# Antibody mutations at the surface of an SCP2 domain

The target was the SCP2 sterol-binding domain-containing protein from a Deltaproteobacteria bacterium.

Target sequence: MLGDTKAKGGKKLMSVSTPREFMVDVLPAKLNADPARLAGLDVSILLNIKGDEGGDWVIRIKEQKVEVYEGEIDKPTINIKIKDSDYVKLVNGELSGPRAFMTGKLKFKGDMSAALKLQKLGII

Starting antibody Fv, with heavy (H:) and light (L:) chains each numbered sequentially: VH: EVQLQQSGPELVKPGASVKMSCKASGYTFTEHRMHWVKQKPGQGLEWIGFISPKSGNIKYNEKFKGKATLTSDKSSSTAYMELSSLTSKDSAVYYCARDSGPKLGLDYWGQGTTLTVSS VL: DVLMTQTPLSLPVSLGDQASISCRSSQSLTKFNGEPLLEWYLQKPGQSPKLLIYKVSNRFSGVPDRFSGSGSGTDFTLKISRVEAEDLGVYYCFQGRFSHRTFGGGTKLEIK

A model of the two together, with the target as the first chain:
């Protein structure tokens, strides 16, 4: 997806400055606004974000509901690792998921099918 | 049931160090961060920091960096806080509190450990 | 650091009155339409604090429905519709929006 600002001079896209802003202010509201997109998902994501603005985040999707909290879990469906600045670029649309993965900026353990679903949901 | 049992009161001299404990039971210790909170006599609550017992990751309130050291022992389900270079300003009740995780609140608190720093 | 300012510092009431406690943050706790990580705690005399409200308006388990929270941005309010004796103590707001957490200074609810 192109996350860059497309409208010149007239419209400014909303963006986050830290991963925490995305996890707290954006992601839960975004996903819970359209529960149909979550149908059939029963997954847990461990997102380890490195850097001073990073943290360890759990995203739990079950029964068309999303919970996002700071913490860890033992056996996530997928574990993703990324630097704080790269994650900000990724969720702001300044870095694509495929490019981040191919260049080693985004690493994950888990099924590629699950990773692609997370990309479509805007988690990565 | 979730319980946090804190170590008993401490009376120490200025300049010394003290290490207090918070033993957790009734839940999976490694799945919940443990926070520490200071309360001076007759005053409000002040957040010190937390530790993630599984990863060992720690976040400190900047005011307490160099003063407080947070550790944990997964095998005993116990969190620890060490306070160094003690002064009378460190006299307070110290609480441990469990991070609920999914609800994002501090849902269970220990009974508090009273620290008195006196000559 | 985010400063959390509570008013009033002391709130004398008669039993049965409505009480309203204000918490103001020095920075917005929301940047977008997400729910702020703003919590309320009650500390009764001689006790540890107890969670009352999380994410601005959600009552924690066992908290009576006479407690309600509201607010957005920098301004948040805890209301008690009919104060009972068991509600007396010190109320603290708390923000988790930023990595460093902060408590408000506290509001003592006491009998007039």

All structures and changes in binding came from prediction, not measurement.

## The light chain near target R20 and E21

Trial 1, L:K31N, was expected to reduce affinity relative to the start, which remained the working design. This CDR-L1 lysine had formed a salt bridge with target E21 and a hydrogen bond to the backbone of target S15. The variant could not be placed reliably, but a short, neutral asparagine would have been unable to preserve the charge pair.

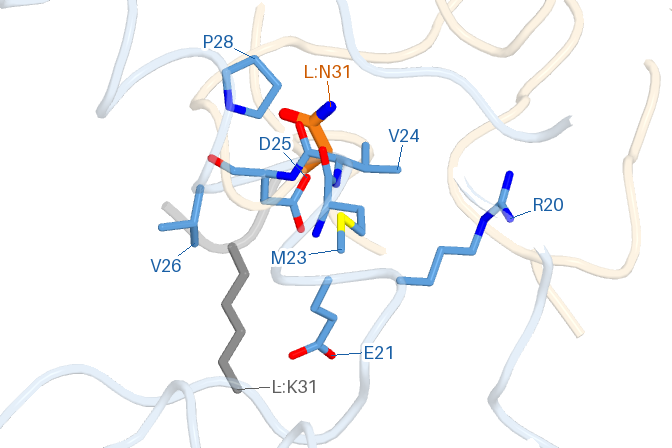
L:K31N overlaid on the earlier pose, with the old side chain gray, the new one orange and target residues, including E21 and D25, blue. Throughout, dashed lines are the polar contacts of just the one model drawn; a bond that most other predictions lack is treated as absent in the text.

In trial 2, L:R101Y was expected to leave affinity about the same and was not kept. The CDR-L3 arginine had paired with target E70 while sitting near the positive target R20. Tyrosine hydrogen-bonded to both and rested against R20. Relief from repulsion may have balanced the lost salt bridge.

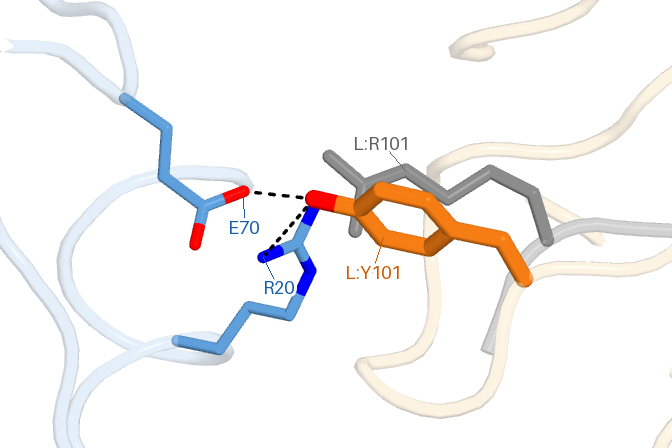
L:R101Y beside target R20 and E70.

## The heavy chain near target D56, E70 and E72

Trial 3 introduced H:S52N, and the variant was expected to be a stronger binder. It became the working design. Serine had made no consistent contact from this CDR-H2 position, whereas asparagine hydrogen-bonded to target D56 and E72, plausibly because its amide reached those carboxylates more readily. Nearby, H:K54 switched its salt bridge from target D74 to E72.

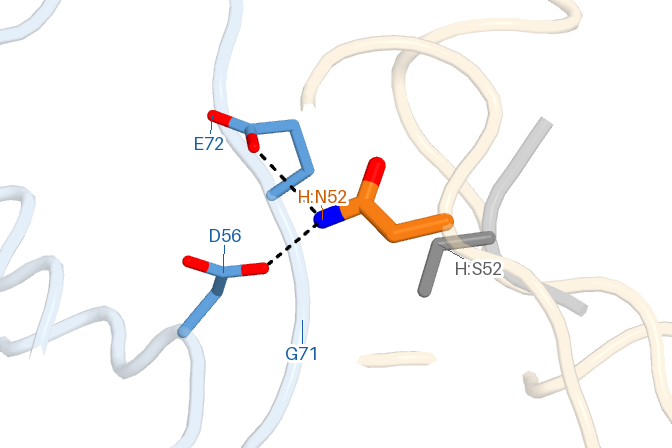
H:S52N with target D56, G71 and E72.

H:D99P, in trial 4, was expected to reduce affinity greatly and was discarded. The aspartate had only grazed target E70, and the variant had no dependable pose, so contacts did not explain the drop. Proline restricts the backbone and removes its hydrogen-bond donor, which may have distorted CDR-H3.

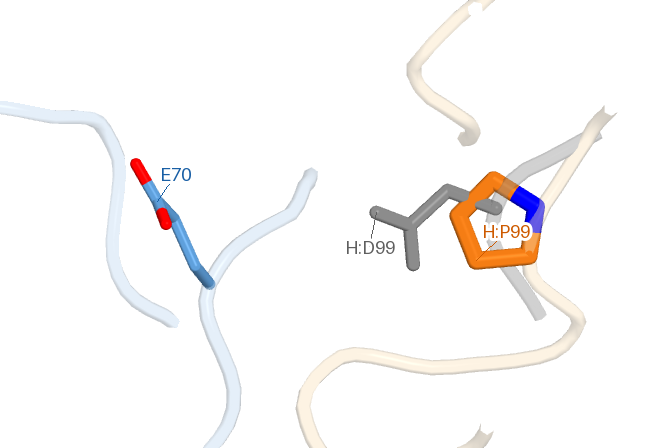
H:D99P overlaid on the earlier pose near target E70.

Trial 5, H:N57K/L:R101W, was expected to make little difference to affinity, and neither mutation was retained. In CDR-H2, H:K57 replaced a hydrogen bond to target D56 with a salt bridge and packing, while H:S55 lost its bond to that residue. L:W101 lay against target E70 without arginine's salt bridge. Gains and losses may have cancelled.

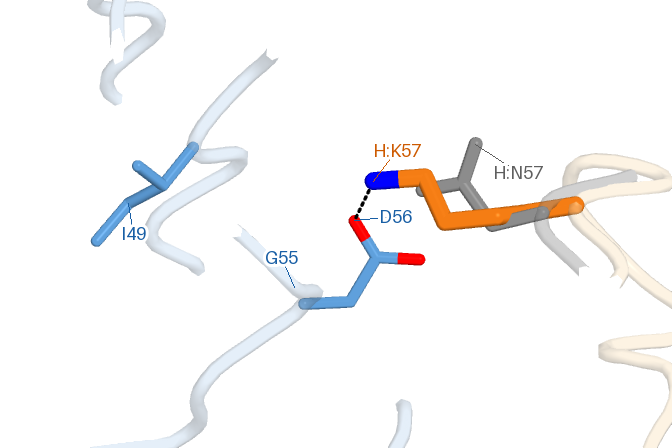
H:N57K with target I49, G55 and D56.

## Side chains of CDR-L1 and CDR-H2

With L:F32Y in trial 6, affinity was expected to stay roughly level, so phenylalanine remained. Its ring had packed against target M14, D25 and V26. Tyrosine lay against target E21, D25 and V26 and hydrogen-bonded to the S15 backbone. Either aromatic ring seemed to suit this CDR-L1 site, with no net benefit from the hydroxyl.

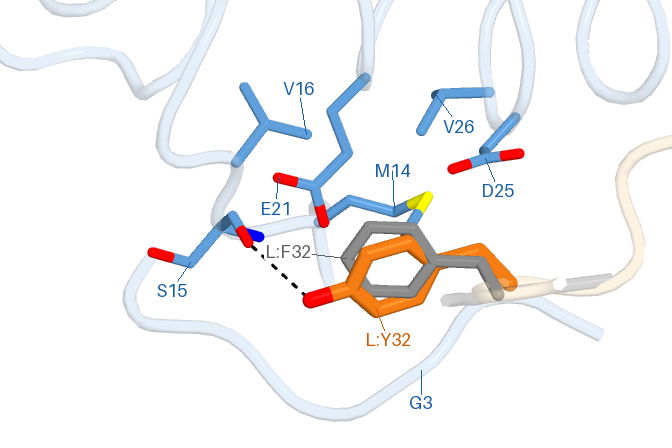
L:F32Y among target M14, S15, E21, D25 and V26.

The H:S55T variant of trial 7 was expected to be a weaker binder and was set aside. Serine had hydrogen-bonded to target D56, but threonine only brushed target D56 and E72. H:R33 also lost its bond to the target E70 backbone. The added methyl group may have kept the hydroxyl from pointing toward its partner.

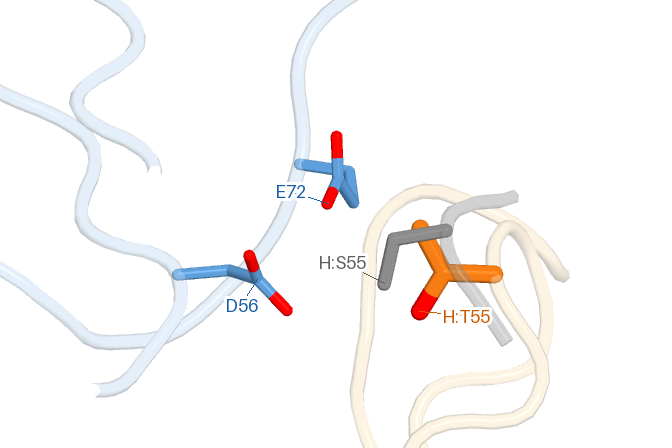
H:S55T near target D56 and E72.

Trial 8 tested H:K59Q, which was expected to reduce affinity sharply and was not adopted. This CDR-H2 lysine had hydrogen-bonded to the backbone of target D52. No trustworthy pose emerged for glutamine, so one could only infer that lysine's reach or positive charge mattered beside this acidic surface.

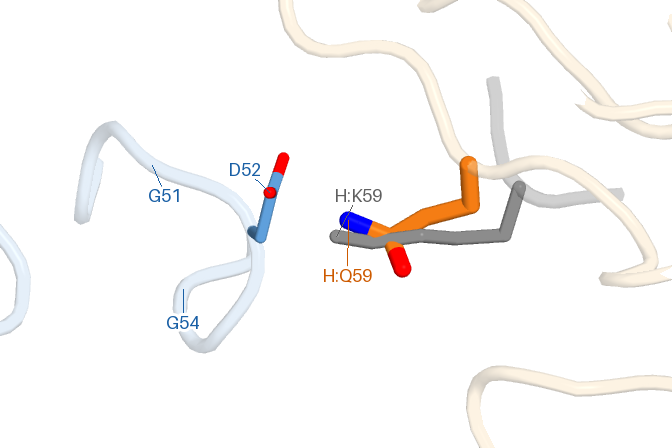
H:K59Q with target G51, D52 and G54.

In trial 9, H:N52S/L:L29H was expected to give a weaker binder, leaving the working design unchanged. The restored H:S52 now bonded to target D56 and E72 as asparagine had, so those bonds alone did not explain trial 3. However, H:K54 lost its salt bridge to target E72, and L:H29 in CDR-L1 lacked leucine's faint contact with target D25. Either mutation could have contributed.

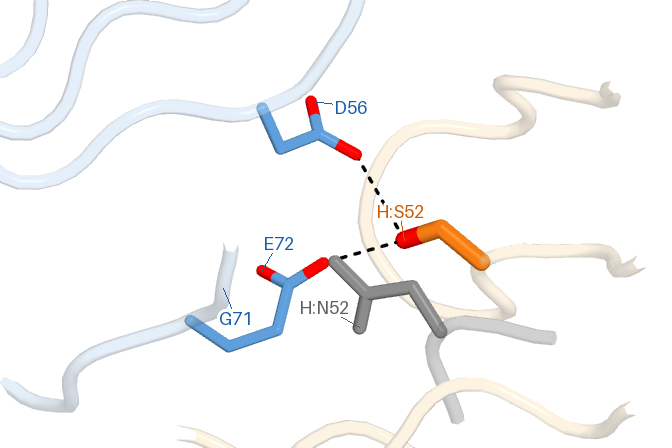
H:N52S beside target D56, G71 and E72.

## CDR-H1 opposite target E70

H:R33L, in trial 10, was expected to enhance affinity greatly and joined H:S52N in the working design. Arginine had packed against target E70, formed a salt bridge with it and hydrogen-bonded to its backbone. Leucine simply packed against target E70 and G71. H:F50 also settled against E70, and H:K59 moved its backbone bond from target D52 to G54. A compact nonpolar side chain probably allowed a better fit against this strand, outweighing a salt bridge whose partners had to shed water to meet.

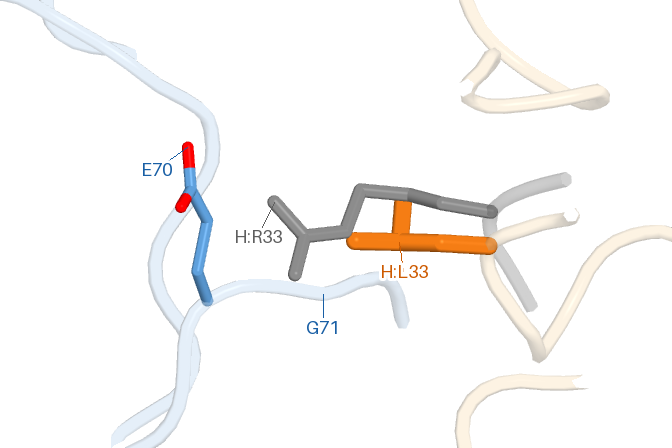
H:R33L with target E70 and G71.

## Polar contacts from CDR-L1 and CDR-H2

Trial 11 made L:K31E, a variant expected to be a much weaker binder, and it was dropped. Lysine had packed against target E21 and paired with its charge. Glutamate instead lay against target D25, bringing negative charges together. Alongside trial 1, this suggested that removing the positive charge was costly and reversing it more so.

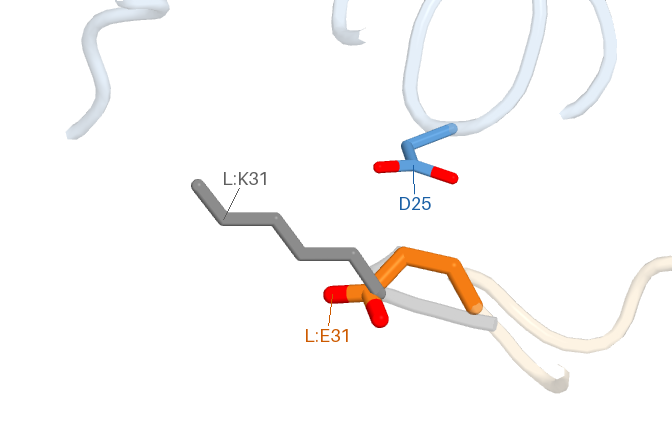
L:K31E near target D25, with the previous binder overlaid on the new pose.

H:N52Y was expected to reduce affinity substantially in trial 12, so asparagine stayed. Its hydrogen bonds to target D56 and E72 disappeared as the binding pose shifted, with tyrosine bonding to target R20 and resting on V24. Packing of H:L33 on target G71 and H:F50 on target E70 was also lost. The ring was probably too bulky for the original site.

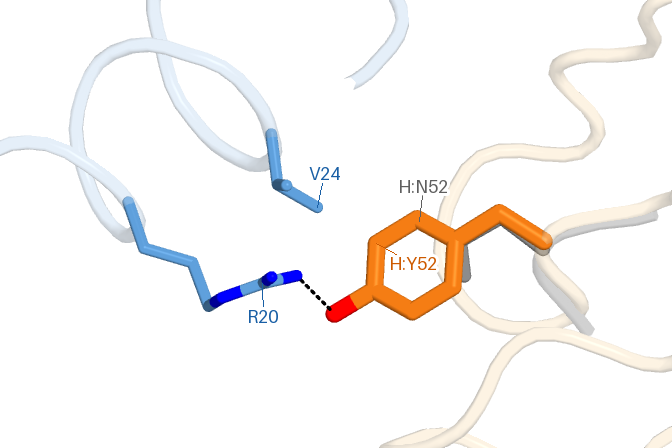
H:N52Y near target R20 and V24, with the previous binder overlaid on the new pose.

## CDR-H3 along target E67 to Y69

Trial 13 combined H:K103L/H:L104Y and was expected to enhance affinity. Both mutations entered the working design. Neither H:K103 nor H:L103 engaged the target consistently. H:L104 had only skimmed target Y69, whereas H:Y104 packed against target V68 and Y69 and hydrogen-bonded to the V68 backbone. H:P102 also gained packing on target E67. A broad ring tipped with a hydroxyl plausibly suited this strand, but neither mutation was tested alone, so the credit belonged to the pair.

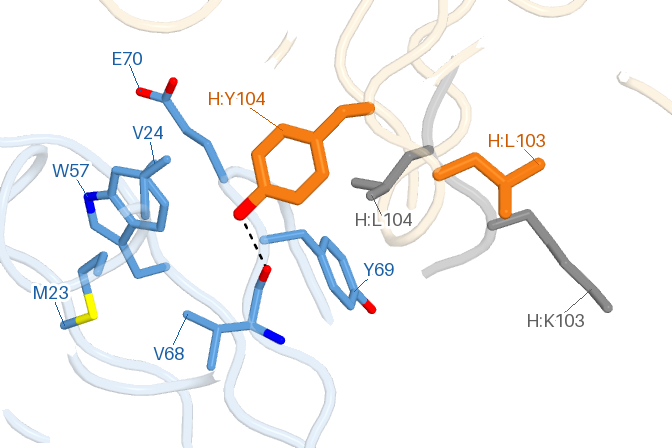
H:K103L/H:L104Y with target residues including W57, V68, Y69 and E70.

## CDR-L1 along the target helix

The L:L29V/L:G34R variant in trial 14 was expected to be a weaker binder and was not carried forward. L:G34 had shared a backbone-to-backbone hydrogen bond with target D25, while arginine merely grazed target A29 and A33. L:V29 lacked leucine's slight contact with target D25, and L:F32 lost packing on target V16 and E21. Glycine's flexibility may have helped the loop fit, although valine could also have altered its shape.

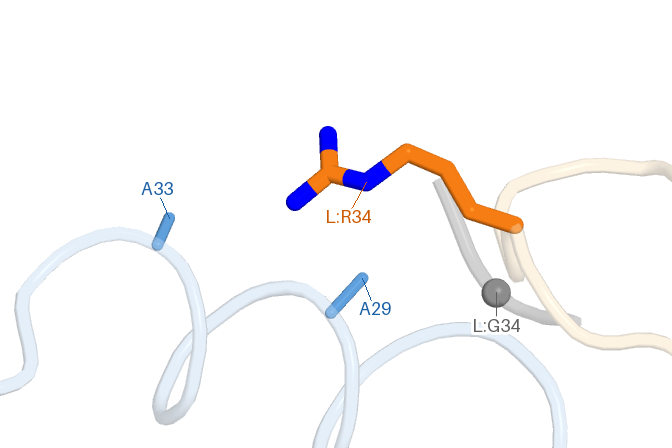
L:G34R near target A29 and A33, with the previous binder overlaid on the new pose.

Trial 15, L:F32K, was expected to reduce affinity and was rejected. Phenylalanine had spread across target M14, V16, E21, D25 and V26, whereas lysine made only glancing contact with target G3. Despite the nearby acids, this patch appeared to favor a ring that covered its nonpolar atoms, consistent with the tolerance for tyrosine in trial 6.

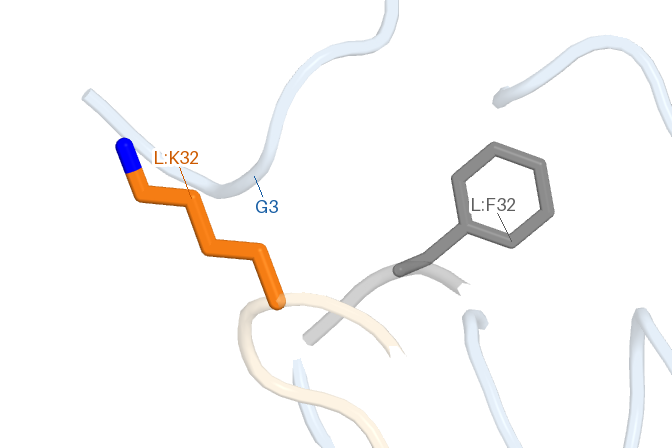
L:F32K near target G3, with the previous binder overlaid on the new pose.

## Contacts with the target's loops

In trial 16, H:T30S/H:E31Q was expected to leave affinity essentially unchanged and was not kept. In CDR-H1, H:T30 had hydrogen-bonded to target D74. H:E31 had packed against target I73 and D74 and bonded to the D74 backbone, despite their like charges. Both replacements only brushed target E72, with glutamine also grazing D74. Removing the repulsion may have compensated for the lost contacts.

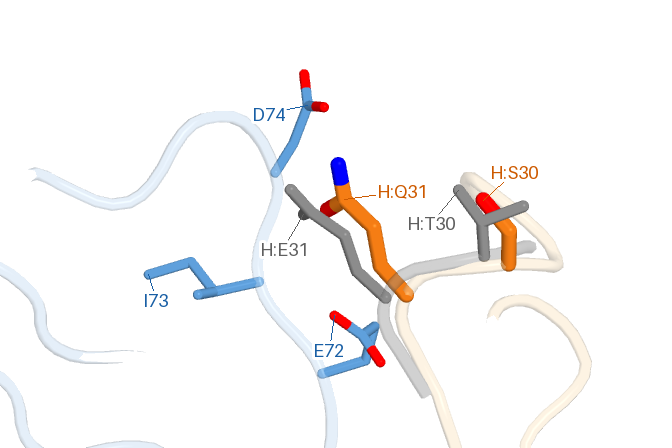
H:T30S/H:E31Q with target E72, I73 and D74.

Trial 17 paired H:K59H/L:F32R, and the result was expected to be a far weaker binder, so the working design stood. H:K59 had bonded to the target G54 backbone and formed a salt bridge with target E70, but histidine scarcely reached either. L:R32 paired with target E21 and bonded to the S15 backbone, yet of the ring's packing it kept only target V26. Both positions had been sensitive before, and their shares of this loss could not be separated.

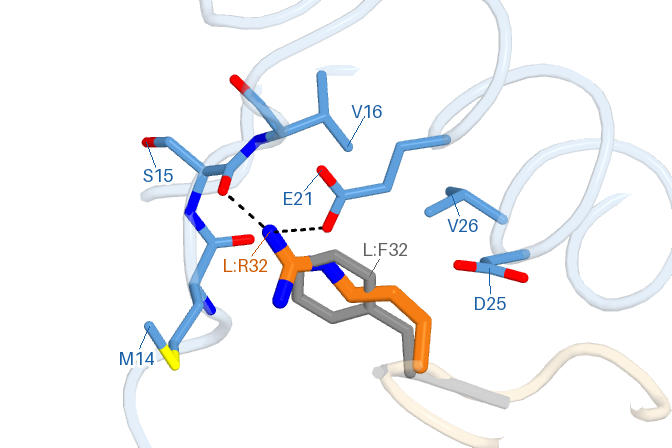
L:F32R among target M14, S15, V16, E21, D25 and V26.

## The whole interface

The best design was the one reached in trial 13, carrying H:R33L/H:S52N/H:K103L/H:L104Y. It was expected to be a much stronger binder than the start, and its interface was modelled with confidence.

Final sequences: VH: EVQLQQSGPELVKPGASVKMSCKASGYTFTEHLMHWVKQKPGQGLEWIGFINPKSGNIKYNEKFKGKATLTSDKSSSTAYMELSSLTSKDSAVYYCARDSGPLYGLDYWGQGTTLTVSS VL: DVLMTQTPLSLPVSLGDQASISCRSSQSLTKFNGEPLLEWYLQKPGQSPKLLIYKVSNRFSGVPDRFSGSGSGTDFTLKISRVEAEDLGVYYCFQGRFSHRTFGGGTKLEIK

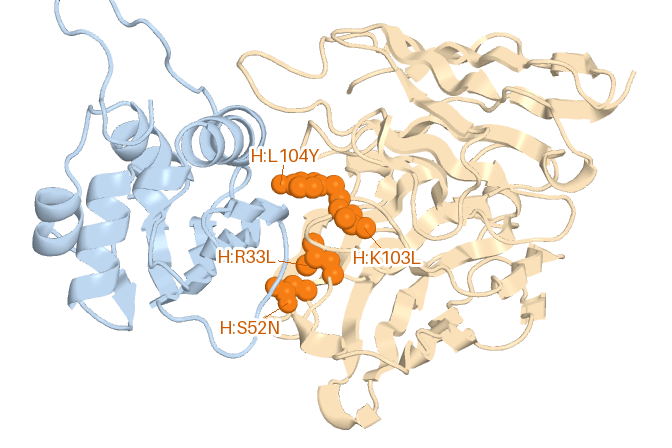
The final complex, with the target pale blue, the binder pale orange and side chains that differ from the start as orange spheres.

The predictions favored close packing along the target stretch from E67 to G71. That meant a compact hydrophobic residue at H:33, supported by H:F50 and H:P102, and tyrosine at H:104 together with leucine at H:103. Around target D56 and E72, they favored small hydrogen-bonding side chains, asparagine at H:52 and serine at H:55. Lysines supplied salt bridges from H:54 to target E72 and D74, and from H:59 to target E70.

At the target helix, the predictions favored a positive charge at L:31 facing target E21 and an aromatic ring at L:32. The L:G34 backbone bond to target D25 and the L:R97 salt bridges to target E21 and D25 completed that side, although L:R97 was never varied. L:101 and the H:30/H:31 pair tolerated the replacements tried.

The changes to avoid, by these predictions, were a bulky ring at H:52, branching at H:55, proline at H:99, loss of lysine at H:59 or L:31, and a charged side chain at L:32. Although the site was rich in acids, positive charge appeared useful only where it fitted, and at H:33 packing was preferred to a salt bridge.